Scientist: The target is the endonuclease subunit of the bacterial Holliday junction resolvasome RuvABC.

Target sequence: MASTTLTLSAADASPPPRPNLGETSGAGAILALDLGTTTGWALQAADGLIASGTVSFRSGRYDGGGMRYLRFTNWLTELDRLSGPFAAIWFEEVRRHAGTDAAHVFGGLMATLTAWAELRGVPYSGVPVGTWKRCLCGKGNAGKGEVIDAVIANGFSPASSDEADALAILHWAVTTNGGING

Starting binder: ERERELEEEFVRRLRENPSLIRKVIRLIEKELGISIRFYGPDDEASFDKVLKFLFRVYVSILKRRR

The two are predicted to dock like this:
């Protein structure tokens, strides 16, 4: 008899294997983010619930320039309330972008995140791409397919590469205690 | 209090009719413009955590519509 792991989604009918994060200590919620217009996120809530997904911060054509950042602020505030207080927020450090627009979106979201976290006293840190890729895939330059495969091998079922990257960052943060045991 | 009673009724309905869980998640995803998945061991405690989280999100959506 194969062991069954609970996975719930609107589209997914089959549960994947149990996520390989080890046991939670109950130290508060840990949030991992792959920042961008479509932001991948992964969460270990204070009660140990593990969730992941994506959220869009795409601006409408006639929106004021701050609306996407207000939506991000509201999303962070709501997730913090729903998950128990955040103990840490980890995001991918990105030094190169596909173009100027992508760099501006990343910078704006990062500024919004870090200001939000400072206001609430929530610790936050960037994680170099090579660091979490080496942890998950055994090499710092793993491709998108390799990351997705490794995330699945660790018991997750991402629907996109953005979600997979966020899950990889969460896996690193939890299994290495934010790099301390790494 | 009344919110706890509503949570218990919500959880009960979803436990009794699991197909509603997928419908609730779809509603949440559409209302918030997100995608979301939950993970955990296949036991009652983990299942309860998911259902209670879904209730809290659902209530948040209702408050935004008012």
């Amino acid at each position: 008899m194969a062991s069954t792991t609970l996975t719930l989604s609107a589209a997914d009918a089959s549960p994947p294997p149990r996520p390989n994060l080890g046991e939670t200590s109950g130290a508060g919620a840990i949030l991992a983010l792959d920042l961008g217009t479509t932001t991948g996120w992964a969460l270990q809530a204070a009660d140990g619930l593990i969730a992941s997904g994506t959220v869009s911060f795409r601006s409408g054509r006639y929106d004021g320039g701050g609306m996407r950042y207000l939506r991000f602020t509201n999303w962070l505030t709501e997730l913090d309330r729903l998950s128990g207080p955040f103990a840490a927020i980890w995001f991918e450090e990105v030094r190169r972008h596909a173009g100027t627009d992508a760099a501006h979106v990343f910078g704006g979201l990062m500024a919004t995140l870090t200001a939000w976290a400072e206001l609430r006293g929530v610790p936050y840190s960037g994680v170099p791409v090579g660091t979490w890729k080496r942890c998950l895939c055994g090499k710092g330059n793993a491709g998108k397919g390799e990351v997705i495969d490794a995330v699945i091998a660790n018991g997750f079922s991402p629907a996109s590469s953005d979600e997979a990257d966020a899950l990889a960052i969460l896996h690193w943060a939890v299994t290495t205690n934010g790099g301390i045991n790494g | 209090e009344r919110e706890r009673e509503l949570e218990e009724e919500f959880v009960r309905r979803l436990r009794e009719n699991p197909s509603l869980i997928r419908k609730v998640i779809r509603l949440i995803e559409k209302e918030l413009g997100i995608s979301i998945r939950f993970y955990g061991p296949d036991d009652e405690a983990s299942f309860d955590k998911v259902l209670k989280f879904l209730f809290r999100v659902y209530v948040s959506i209702l408050k935004r519509r008012r």

All structures and binding outcomes here are computer predictions, not measurements.

What happens with threonine in place of the binder's Ile36, asparagine in place of Pro41 and tyrosine in place of Phe53?

Colleague: That is expected to reduce affinity sharply. Ile36 originally rests against target Trp41, and Phe53 against target Leu49 and Leu82. Making these contacts more polar may be costly, but the variant has no reliable placement, so its contacts cannot be read.

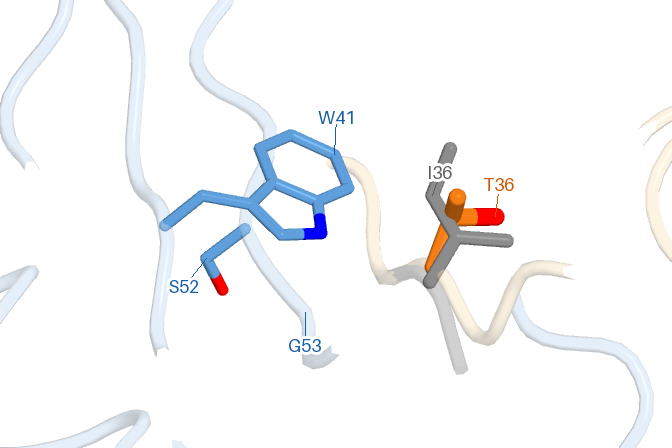
Threonine in place of Ile36 near target Trp41, Ser52 and Gly53, with the old side chain gray, the new one orange and target residues blue. Here and below, any dashes link polar atoms that lie close in one sampled model; the text follows the consensus of the predictions, so the two can differ.

Scientist: And methionine in place of Ile34, on the binder's strand?

Colleague: It scores above the start and becomes the working design. Isoleucine meets only target Val55, whereas methionine also reaches Trp41 and Trp75. A longer, flexible, nonpolar side chain probably suits this aromatic patch.

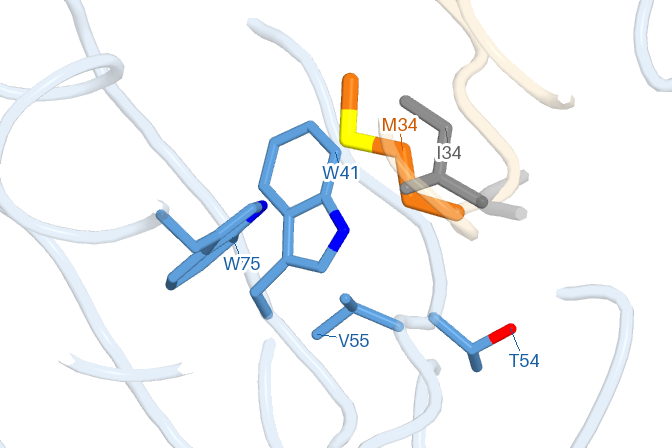
Methionine in place of Ile34, with target Trp41, Val55 and Trp75.

Scientist: Next, valine in place of Gly40, tyrosine in place of Leu54 and asparagine in place of Ser60?

Colleague: Predicted affinity falls steeply. Val40 and Tyr54 only graze the target. Asn60 keeps serine's hydrogen bond to target Glu78 but loses the one to Arg81, and binder Phe53 leaves target Leu49. No single mutation can be blamed.

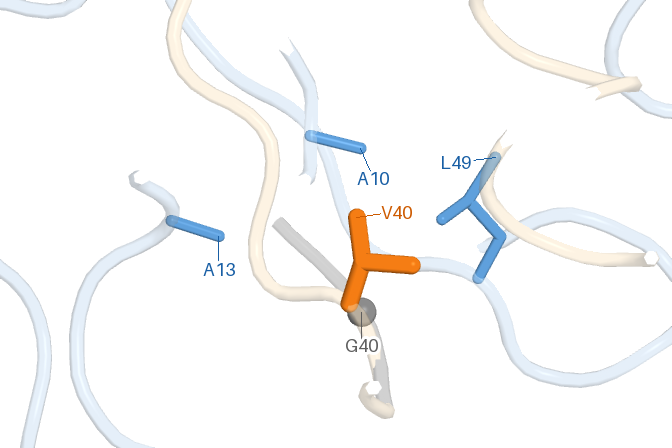
Valine in place of Gly40 near target Ala13 and Leu49, with the old binder overlaid on the new pose.

Scientist: What about alanine in place of Asp42, in the binder's loop?

Colleague: It scores level with the working design, which stays. Aspartate only brushes target Ala11. Alanine lies against target Thr4 and Thr5, with a backbone hydrogen bond to Thr4, but these contacts near the chain's end apparently add little.

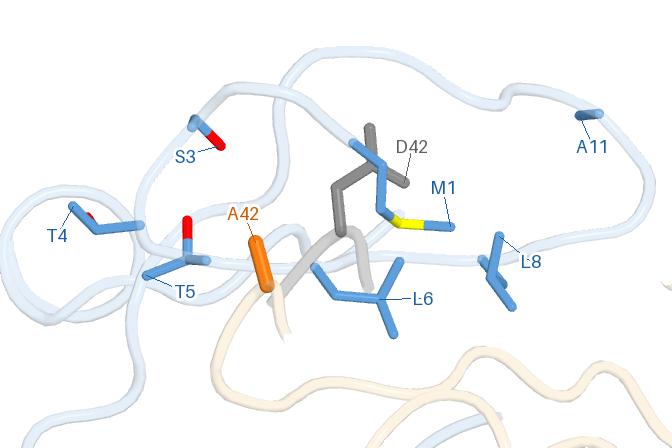
Alanine in place of Asp42, with target Thr4, Thr5 and Ala11.

Scientist: How does tyrosine in place of Met34 fare?

Colleague: It scores far below the working design. Tyrosine keeps target Val55 and Trp75, even hydrogen bonding to the latter, but loses Trp41. A rigid ring may be unable to fit among all three as methionine does.

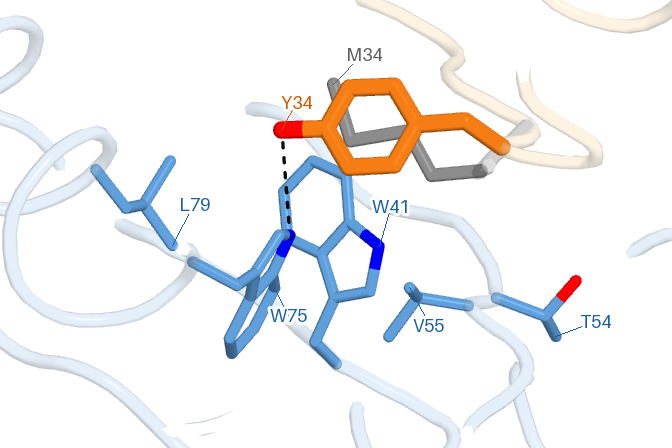
Tyrosine in place of Met34, with target Trp41, Val55 and Trp75.

Scientist: And tryptophan in place of the binder's Tyr39?

Colleague: Expected affinity is about unchanged, so tyrosine stays. Both rings contact target Ile50, Ala51, Phe156 and Ser157 and hydrogen bond to Ser52. Tryptophan gives up target Leu167 and a hydrogen bond to the Ser157 backbone, which suggests those are dispensable.

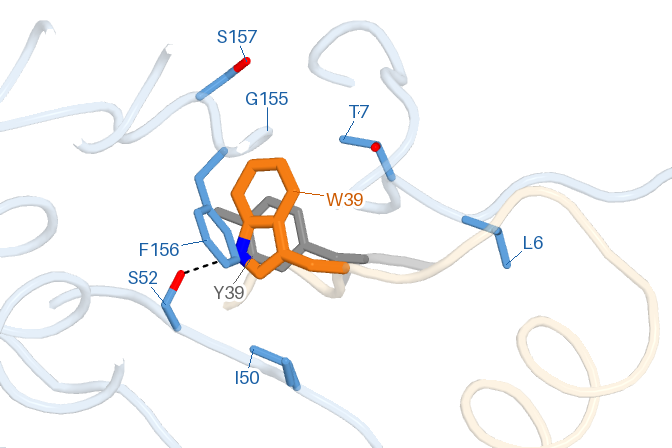
Tryptophan in place of Tyr39, with target Ile50, Ser52, Phe156 and Ser157.

Scientist: Suppose we put tyrosine in place of Ile25, valine in place of Ile36 and glutamine in place of Tyr39?

Colleague: The combination is expected to reduce affinity. Gln39 preserves tyrosine's hydrogen bonds, but both it and the shorter Val36 lose target Ala51, while Tyr25 makes no lasting contact. The binder shifts, taking its Phe47 and Val50 off target Leu8. Lost nonpolar packing is a plausible cause.

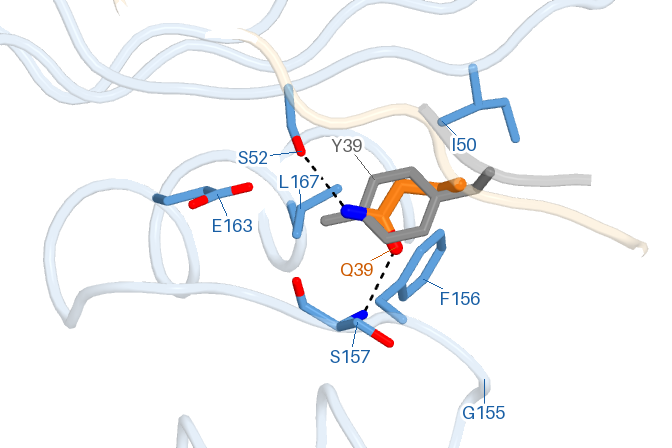
Glutamine in place of Tyr39, with target Ile50, Ser52, Phe156 and Ser157.

Scientist: What of valine in place of Gly33, serine in place of Ile36 and tyrosine in place of Phe53?

Colleague: That lands well below the working design, by a large predicted margin. Val33, like glycine, only skims the target. Ser36 keeps target Trp41 but loses Ala51, and Tyr53 trades target Leu82 for a hydrogen bond to Ser83. Polar groups may suit these greasy surfaces poorly, though neither mutation is isolated.

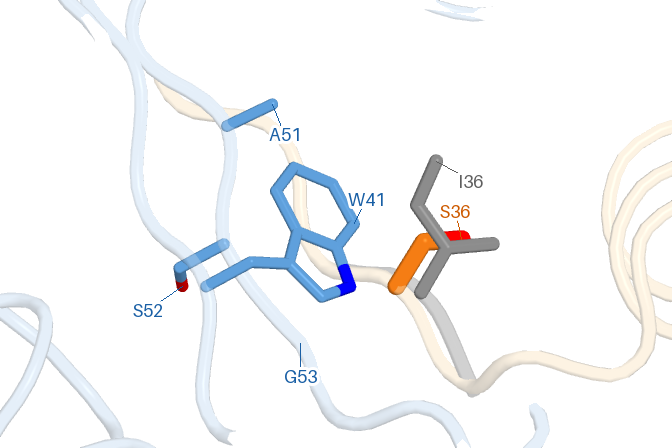
Serine in place of Ile36, with target Trp41 and Ala51.

Scientist: Now alanine in place of Gly33, arginine in place of Lys49 and phenylalanine in place of Leu54?

Colleague: Predicted binding holds steady, and none is kept. Arg49 lies along target Asp47, Gly48 and Leu49 but lacks lysine's hydrogen bond to the Asp47 backbone. Binder Arg56 gains a salt bridge to Asp47, perhaps compensating. Positions 33 and 54 still contribute little contact.

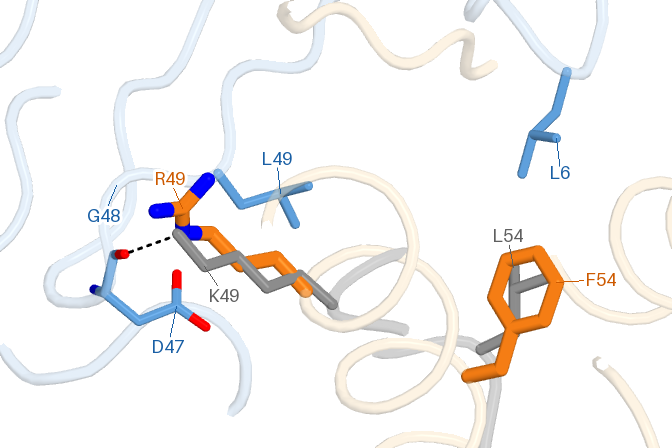
Arginine in place of Lys49 and phenylalanine in place of Leu54, with target Asp47, Gly48 and Leu49.

Scientist: What does tryptophan in place of Phe53 do?

Colleague: This mutation is expected to reduce affinity. Either ring meets target Leu49 and Leu82, so the local contacts don't explain it. Binder Tyr39 loses target Ala51, hinting that the extra bulk disturbs packing elsewhere.

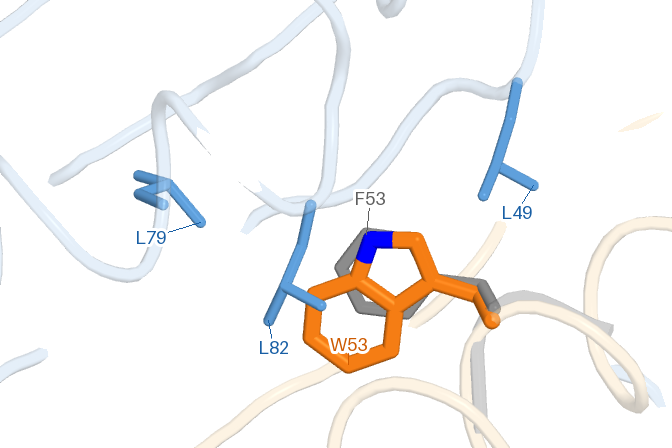
Tryptophan in place of Phe53, with target Leu49 and Leu82.

Scientist: And methionine in place of Ile36, aspartate in place of Gly40 and alanine in place of Ser46?

Colleague: The variant scores far below the working design. Asp40 gains a salt bridge to target Arg18, but Met36 loses target Ala51, and Ala46, like serine, has no stable contact. The binder moves, and its Phe47 and Val50 leave target Leu8. The new charge pair seems not to offset that.

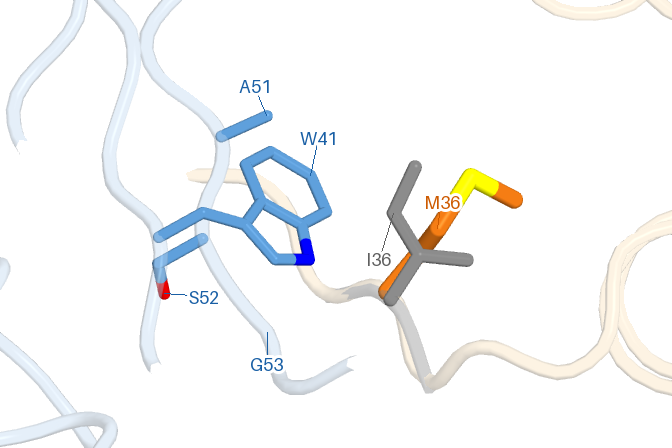
Methionine in place of Ile36, with target Trp41 and Ala51.

Scientist: How about tyrosine in place of Leu32, threonine in place of Ser35 and arginine in place of Ser60?

Colleague: Together they are expected to enhance affinity, and all three enter the working design. Unlike leucine, Tyr32 reaches target Glu78 and hydrogen bonds to it. Arg60 replaces serine's hydrogen bonds with a salt bridge to Glu78 and lies along target Arg81 and Leu82, despite Arg81's like charge. Thr35 retains serine's hydrogen bonds to target Thr54. Engaging Glu78 twice may explain the gain, but the credit cannot be divided.

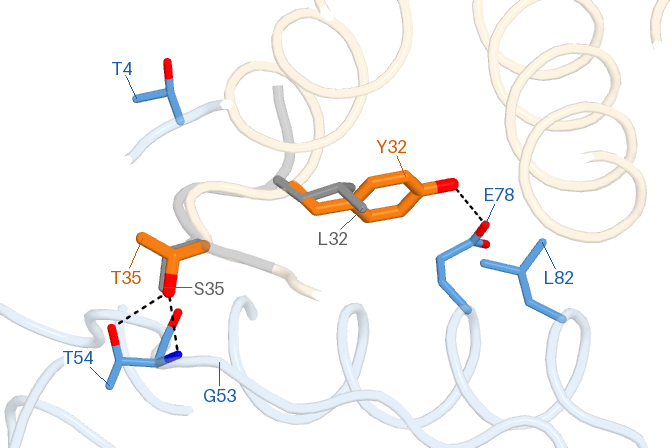
Threonine in place of Ser35 and tyrosine in place of Leu32, with target Thr54 and Glu78.

Scientist: From there, aspartate in place of Asn17, alanine in place of Asp42 and leucine in place of Phe47?

Colleague: The predictions show no real change, so the working design stands. Position 17 stays off the interface, Ala42 picks up target Thr4 and Thr5, and Leu47 contacts target Leu6 where phenylalanine meets Leu8. One nonpolar contact may simply substitute for another.

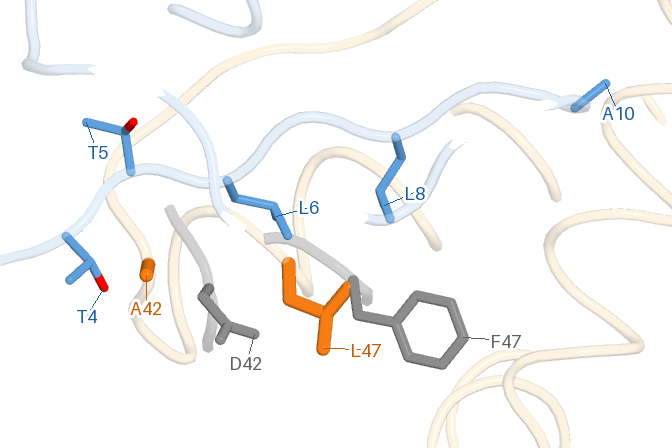
Alanine in place of Asp42 and leucine in place of Phe47, with target Thr4, Thr5, Leu6 and Leu8.

Scientist: And alanine in place of Asp42 alone, in this background?

Colleague: It scores about the same and is not adopted. Aspartate has no lasting contact, and alanine only brushes target Ala2 and Ser3. Its changing partners suggest that this end of the target offers no firm hold.

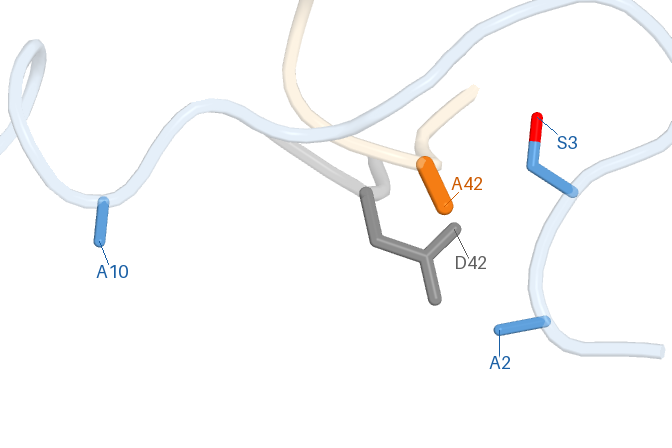
Alanine in place of Asp42, with target Ala2 and Ser3.

Scientist: What about glycine in place of Met34, leucine in place of Arg37 and phenylalanine in place of Arg56?

Colleague: A large drop in affinity is predicted. Gly34 abandons both target tryptophans. Leu37 keeps the backbone pairing with target Ser52 but loses the salt bridge to Glu163. Phe56 swaps a hydrogen bond to the target's Leu82 backbone for packing along that helix. Binder Tyr32 gains target Val55 and Trp75, apparently without making up the loss.

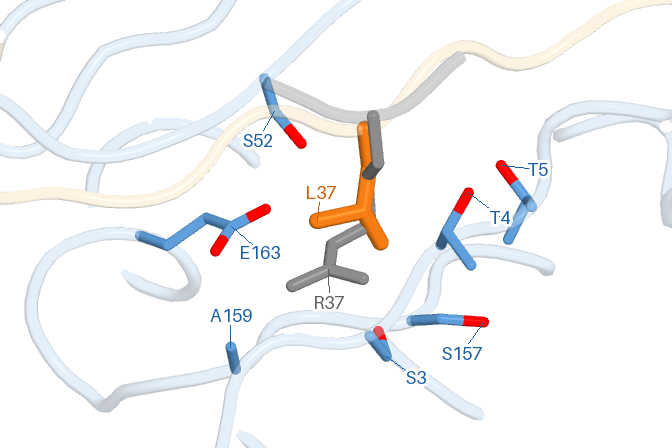
Leucine in place of Arg37, with target Ser52, Ser157 and Glu163.

Scientist: And tyrosine in place of the binder's Phe38?

Colleague: It scores below the working design. Both rings contact target Leu49 and Ala51, and the added hydroxyl finds no target hydrogen bond. Binder Tyr39 also loses Ala51, so a polar tip may unsettle this nonpolar patch.

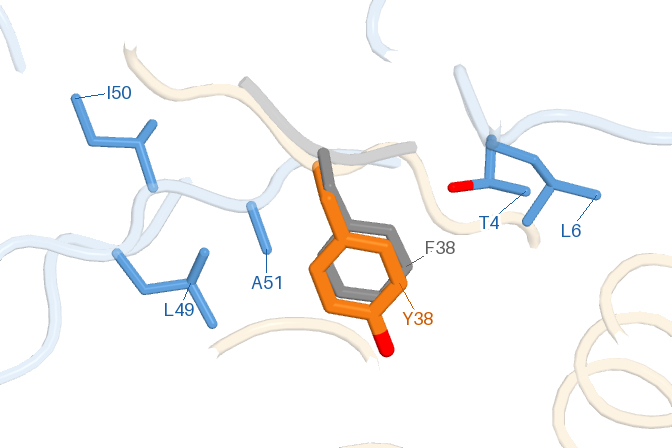
Tyrosine in place of Phe38, with target Leu49 and Ala51.

Scientist: Which design comes out best overall?

Colleague: The one carrying Tyr32, Met34, Thr35 and Arg60. It is expected to bind far more strongly than the start, and its interface is confidently predicted.

Final sequence: ERERELEEEFVRRLRENPSLIRKVIRLIEKEYGMTIRFYGPDDEASFDKVLKFLFRVYVRILKRRR

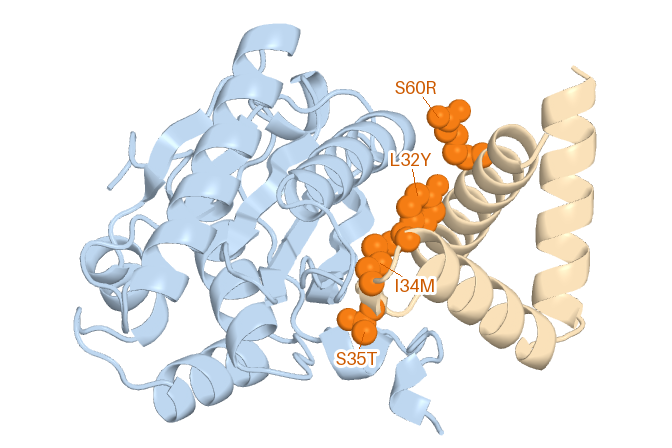
The final complex, with the target pale blue, the binder pale orange and side chains that differ from the start as orange spheres.

Scientist: So what does this target want from a binder?

Colleague: The predictions favor a strand whose residues 35, 37 and 39 pair through the backbone with target Thr54, Ser52 and Ile50. Along it, they favor flexible methionine at 34 for target Trp41, Val55 and Trp75, and phenylalanine at 38 for Leu49 and Ala51. Position 39 accepts tyrosine or tryptophan against target Phe156. Ile36 and the Arg37 salt bridge to target Glu163 look worth keeping, though neither is varied alone.

From the binder's helices, they favor Phe53 against target Leu49 and Leu82, nonpolar cover for target Leu8, and Tyr32 with Arg60 around target Glu78, a pairing seen only alongside Thr35.

Avoid tyrosine at 34 or 38 and tryptophan at 53, and be wary of trading nonpolar packing for an extra polar bond.